# Side-chain replacements in a minibinder against ribonuclease P protein

The target is the protein component of bacterial ribonuclease P.

Target sequence: MALKLFTIKKRSTFVMVRKLGSYIKGKNINVQILHNQNLEKSIGVGYTASKKIGNAVKRNKAKRIMRELARKIIINGKINSYYVLIAKSSLLDEKFSNLLIELKEKIND

Starting binder sequence: NLEDGEPLTEEEKEIVIEIVDILIVIMRRIVARLKERGKSSEFVLRVKNIFYRIIRRLLELRDQ

This is the structural model for those sequences.
């Protein structure tokens, strides 16, 4: 378990994870993962939403849902890693319990 | 481009991305070769971390 989760803020970090990380497609959430970063036994989590989701209200709602998912699932991820969660348009129509299962399966691969 | 940290032009930002993409290709080729030669995963990671440090710094420069 990580000592803490922190939110990725820098564009450069998002670009690094996209270019160097692994990419896992899902039904409602895509995940980018970059391991072996010097993060003092922490995990960095980034949240992005597809423009196809809709307006800013819907995109912000998707990010709120993903932050809750991260608190429950990504906290048990691999330390010294970045995880970027990318909401697909279908995320807002899916039950939270199903999203938990989906995300857990993706980070255990 | 400037010593005092002035912002890069859009053209210079594109050049930085080209350099990053080249470094990633080079890193992946070296890592593949080292793995073929039986180098430890720890050694391979040390080599990757050198590239990660350079790439991170370039991307930070681009974003100034």

Every structure and outcome here is a computer prediction, with nothing measured in a lab.

## N49->Q

Binder N49, on helix 2, only grazes target N36. The N49->Q mutant is predicted to engage the target more strongly than the starting binder, and it becomes the working design.

Q49 also just grazes N36, so the contacts do not explain the gain. Glutamine's extra methylene may give its amide a more useful reach.

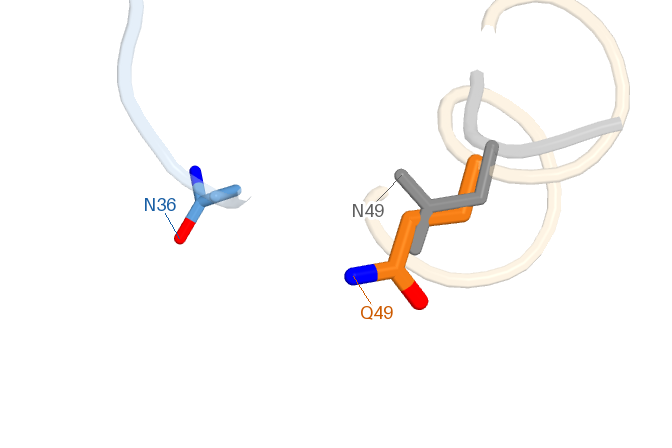
N49->Q beside target N36, with the old side chain gray, the new one orange and target residues blue. Only one of the repeated predictions is pictured each time, with dashes for its possible hydrogen bonds; the discussion ignores those that don't recur across predictions.

## L45->A

Binder L45, a turn earlier on helix 2, rests against the same target loop residue, N36. With L45->A, predicted binding suffers, and leucine stays.

A45 makes no lasting target contact, probably because a methyl group is too short to reach the loop.

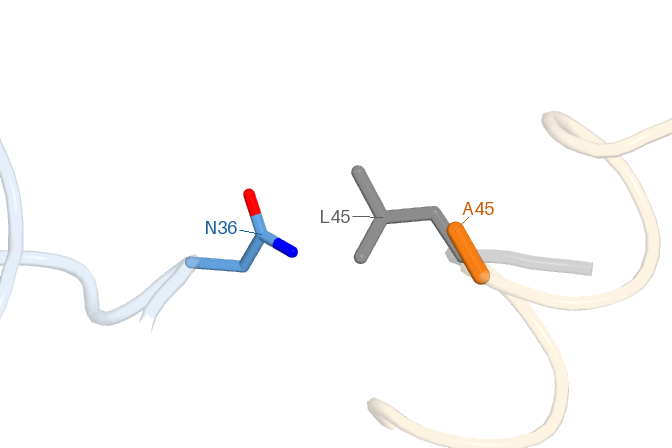
L45->A beside target N36.

## I17->Q/D21->Q

On binder helix 1, I17 brushes target K19 and D21 forms a salt bridge with it. As for I17->Q/D21->Q, it is modelled to bind far more loosely than the working design and is dropped.

The mutant has no reliable placement on the target. Neutral glutamine cannot preserve the salt bridge, a plausible cause, but the two replacements are not separated here.

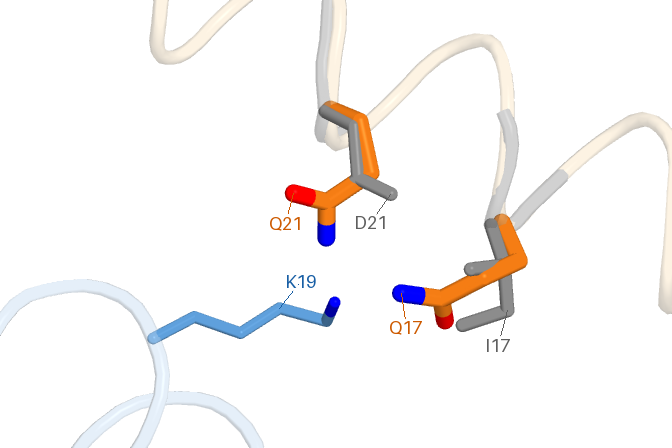
I17->Q/D21->Q laid onto the earlier design's pose, near target K19.

## D63->E

Binder D63, on helix 2, lies against target R11 and hydrogen-bonds to the backbone of target S12. Evaluating D63->E gives a binder expected to be about as tight as the working design, which keeps D63.

E63 touches both R11 and S12 but lacks the hydrogen bond. The retained charge and added packing may offset that loss.

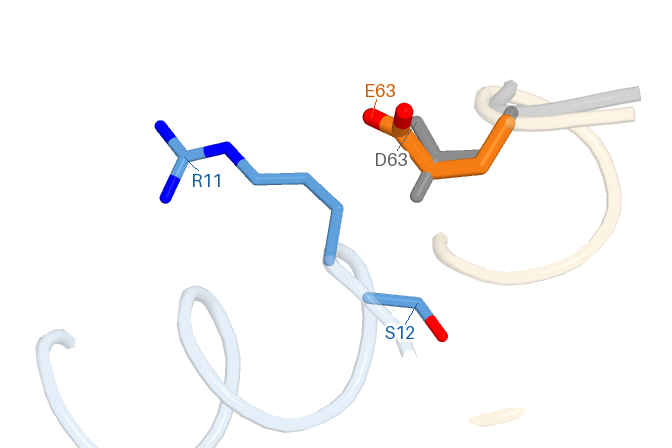
D63->E beside target R11 and S12.

## V20->R/R62->Y

Binder V20, on helix 1, lightly touches target K19, while binder R62, on helix 2, sits near the like charge of target R11. Under V20->R/R62->Y, interaction is predicted to be strongly disfavoured relative to the working design, so neither is kept.

No dependable binding mode emerges. An arginine beside K19 could add more repulsion than removing R62 relieves, though tyrosine might also fit poorly.

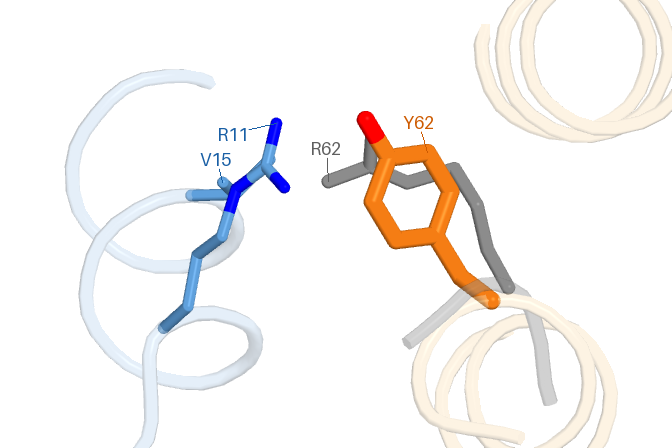
R62->Y laid onto the earlier design's pose, near target R11 and V15.

## V25->A

Binder V25, on helix 1, has no persistent contact with the target. V25->A is predicted to leave binding essentially unchanged, and the working design retains valine.

A25 makes no steady contact either, which suggests that this position contributes little to the interface.

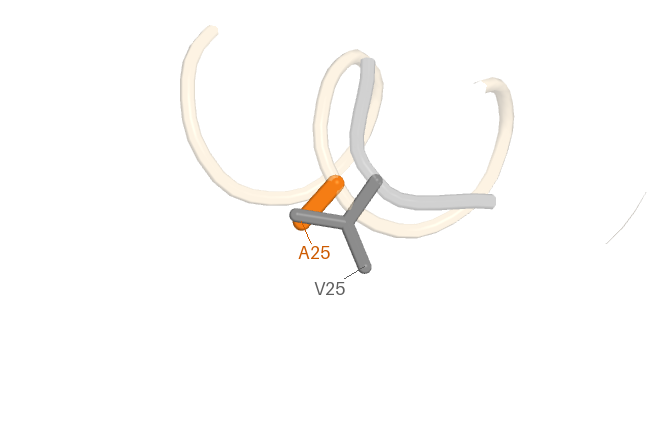
V25->A, with no target residue close enough to be drawn.

## R28->E/I55->W

Binder R28, on helix 1, skims target K19, and binder I55, on helix 2, presses against target L20. The R28->E/I55->W mutant is computed to engage the target much less strongly than the working design and is discarded.

Its position on the target is uncertain. Tryptophan may crowd L20, or the charge reversal may disturb the surroundings of residue 28; either could be responsible.

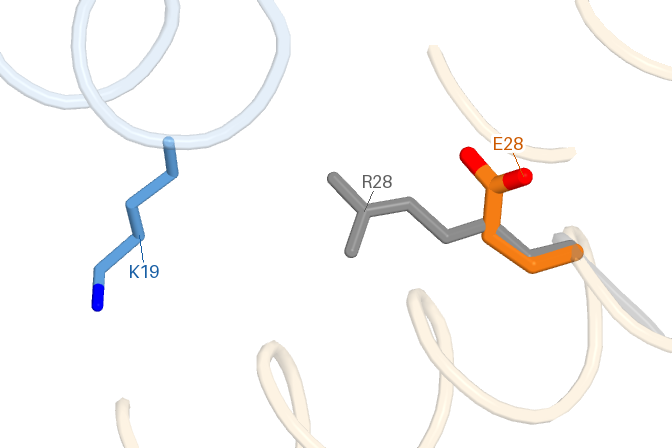
R28->E laid onto the earlier design's pose, near target K19.

## D21->E/L59->R

Binder D21 pairs with target K19, while binder L59, on helix 2, nestles against S12, V15 and M16 of a target helix. With D21->E/L59->R, predicted binding suffers badly, and the working design stands.

The complex is too uncertain to show new contacts. Glutamate keeps the negative charge, whereas arginine brings a charge onto a largely nonpolar patch. That makes L59->R the more suspicious on chemical grounds, although neither replacement is isolated.

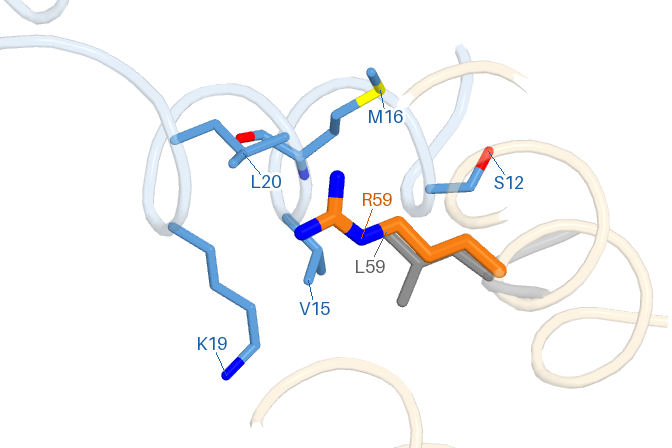
L59->R laid onto the earlier design's pose, near target S12, V15, M16, K19 and L20.

## I55->V

Binder I55 makes a nonpolar contact with target L20. With I55->V, the binder is expected to hold the target much as the working design does, and isoleucine stays.

V55 still meets L20, so the methyl group it lacks appears dispensable.

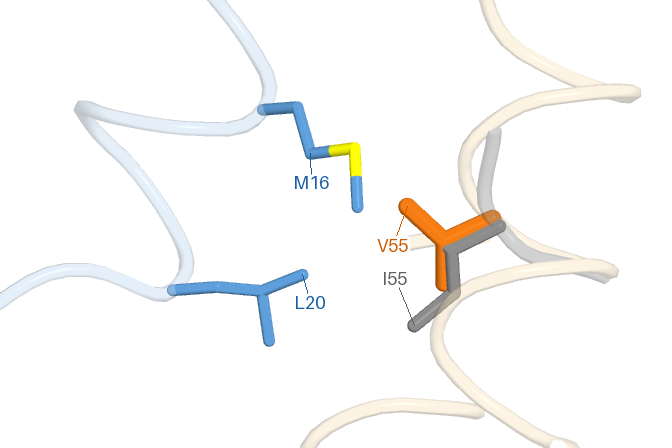
I55->V beside target M16 and L20.

## M27->D/D63->Q

Binder M27, on helix 1, just reaches target L20, and binder D63 contacts target R11 and the S12 backbone. Evaluating M27->D/D63->Q gives a far looser predicted binder than the working design, so both are set aside.

D27 has no stable target contact. Q63 lies against R11 and S12, keeps the backbone hydrogen bond and adds another to S12. Extra contacts thus guarantee nothing: the cost may come from placing an acid near nonpolar L20, from removing the charge near R11, or from both.

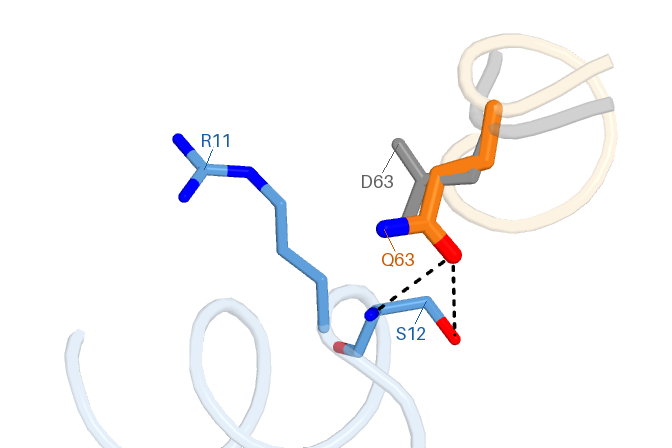
D63->Q beside target R11 and S12.

## L59->Q/D63->E

Binder L59 covers target S12, V15 and M16, and binder D63, one turn along, meets target R11 and S12. Under L59->Q/D63->E, the modelled interaction is heavily disfavoured, leaving the working design in place.

No trustworthy bound arrangement results. Because D63->E alone makes little difference, L59->Q is the likely cause, presumably because a polar amide is a poor partner for valine and methionine.

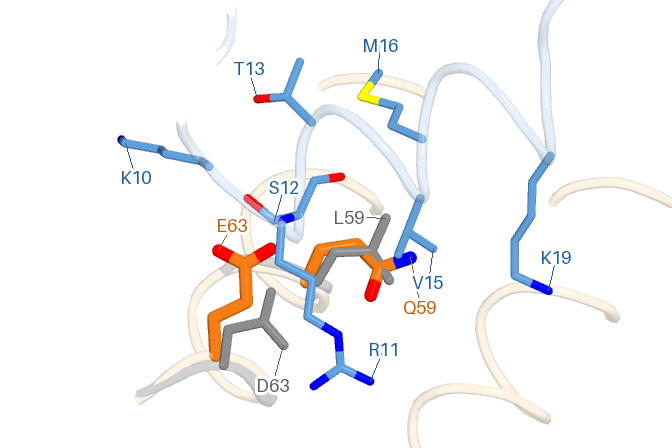
L59->Q/D63->E laid onto the earlier design's pose, near target residues including R11, S12, V15 and M16.

## D21->W

Binder D21 supplies the negative half of the salt bridge with target K19. D21->W is predicted to weaken binding greatly compared with the working design and is not adopted.

The mutant cannot be placed with confidence. Tryptophan removes the charge and adds bulk, and either could upset the fit beside K19. As a single replacement, it shows that position 21 matters in its own right.

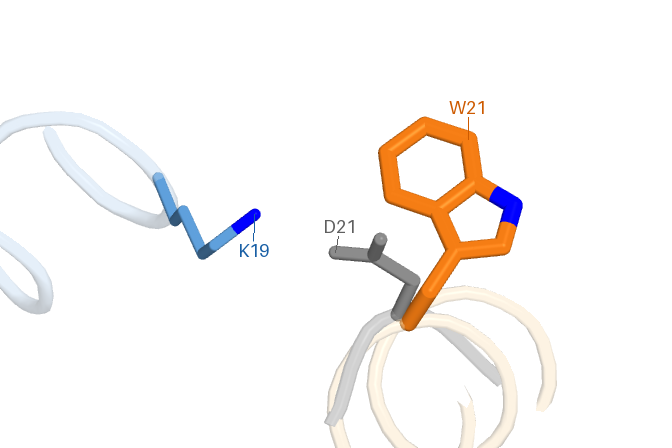
D21->W laid onto the earlier design's pose, near target K19.

## L59->Y

Binder L59 fits its branched side chain against target S12, V15 and M16. The L59->Y mutant is predicted to engage the target far less strongly than the working design, so leucine remains.

Again there is no reliable bound structure. Tyrosine is probably too large or too polar here. Together with the arginine and glutamine mutants, this suggests a need for a compact, nonpolar side chain.

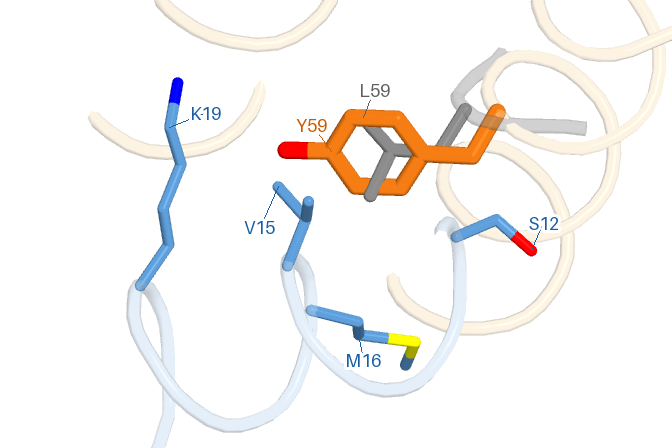
L59->Y beside target S12, V15, M16 and K19.

## Y52->M

Binder Y52, on helix 2, lies across target M16 and L20. With Y52->M, computed binding suffers, and the working design keeps tyrosine.

M52 makes only glancing contact with target L20, L34 and Q37. A thin, flexible chain apparently cannot replace the broad packing surface of the ring.

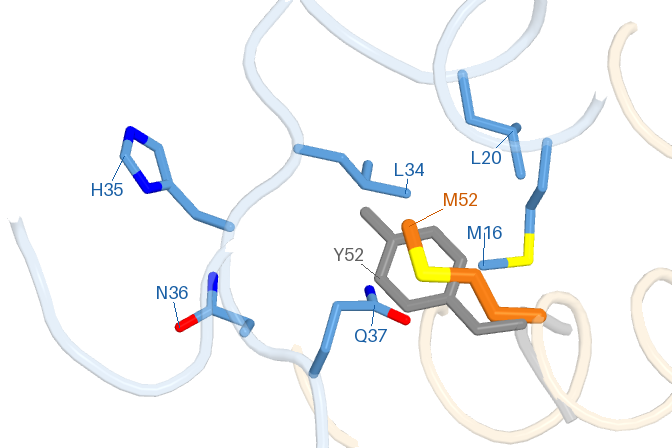
Y52->M among target M16, L20, L34, H35, N36 and Q37.

## I24->V/F43->E

Binder I24, on helix 1, leans on target K19 and L20, while binder F43, on helix 2, has no regular target contact. As for I24->V/F43->E, it is modelled to bind more tightly than the working design and takes its place.

V24 keeps only the L20 contact, E43 makes no steady one, and binder M27 now settles onto L20. The smaller valine may let helix 1 seat better, but E43 could act indirectly, so neither earns the credit alone.

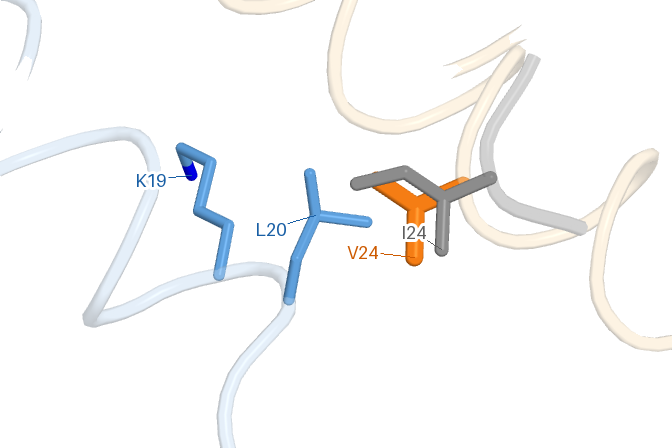
I24->V beside target K19 and L20.

## I15->T/D63->E

Binder I15, on helix 1, makes no sustained target contact, while binder D63 still meets target R11 and the S12 backbone. Evaluating I15->T/D63->E gives a binder predicted to be about as tight as the working design, and neither replacement is carried forward.

T15 likewise lacks a steady contact. E63 rests against R11 and S12 and forms a salt bridge with R11, perhaps an even trade for the lost backbone hydrogen bond.

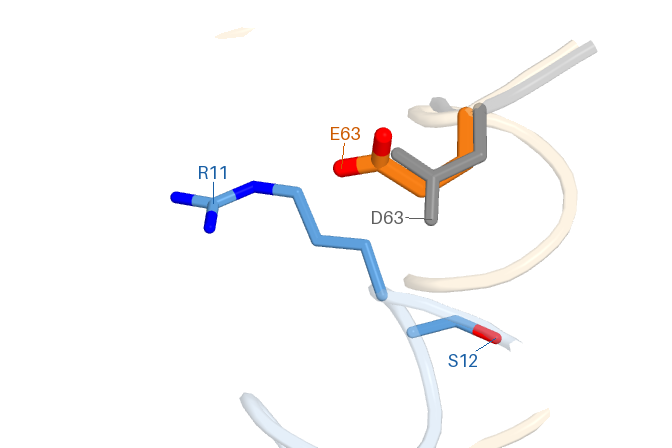
D63->E beside target R11 and S12.

## The final design: I24->V/F43->E/N49->Q

The best design overall carries I24->V/F43->E/N49->Q. It is predicted to bind better than the starting binder, through a confidently modelled interface.

Final binder sequence: NLEDGEPLTEEEKEIVIEIVDILVVIMRRIVARLKERGKSSEEVLRVKQIFYRIIRRLLELRDQ

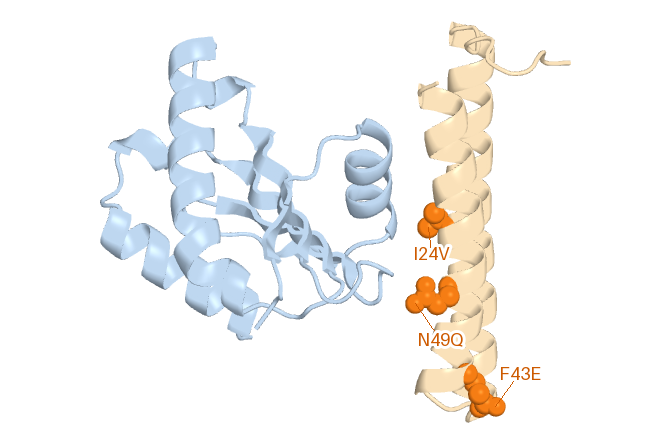
The whole final complex, with the target pale blue, the binder pale orange and side chains that differ from the start as orange spheres.

## What this target wants from a binder

The predictions favour nonpolar cover for target V15, M16 and L20. On the binder, that means leucine at 59, a ring such as tyrosine's at 52, and V24, M27 and I55 around target L20, with valine also acceptable at 55.

Around this patch, they favour aspartate at binder position 21 to pair with target K19, which binder I17 and V20 flank while R28 hydrogen-bonds to its backbone. At the target loop, binder L45 rests on N36, Q49 hydrogen-bonds to the N36 backbone in the final model, and R56 hydrogen-bonds to Q37 while touching M16. Binder position 63, beside target R11 and S12, accepts either aspartate or glutamate.

The predictions argue against bulky or polar residues at binder position 59, tryptophan at 21, alanine at 45 and methionine at 52. New or reversed charges at 20, 27 and 28, and tryptophan at 55, also warrant caution, though each appears only alongside another replacement.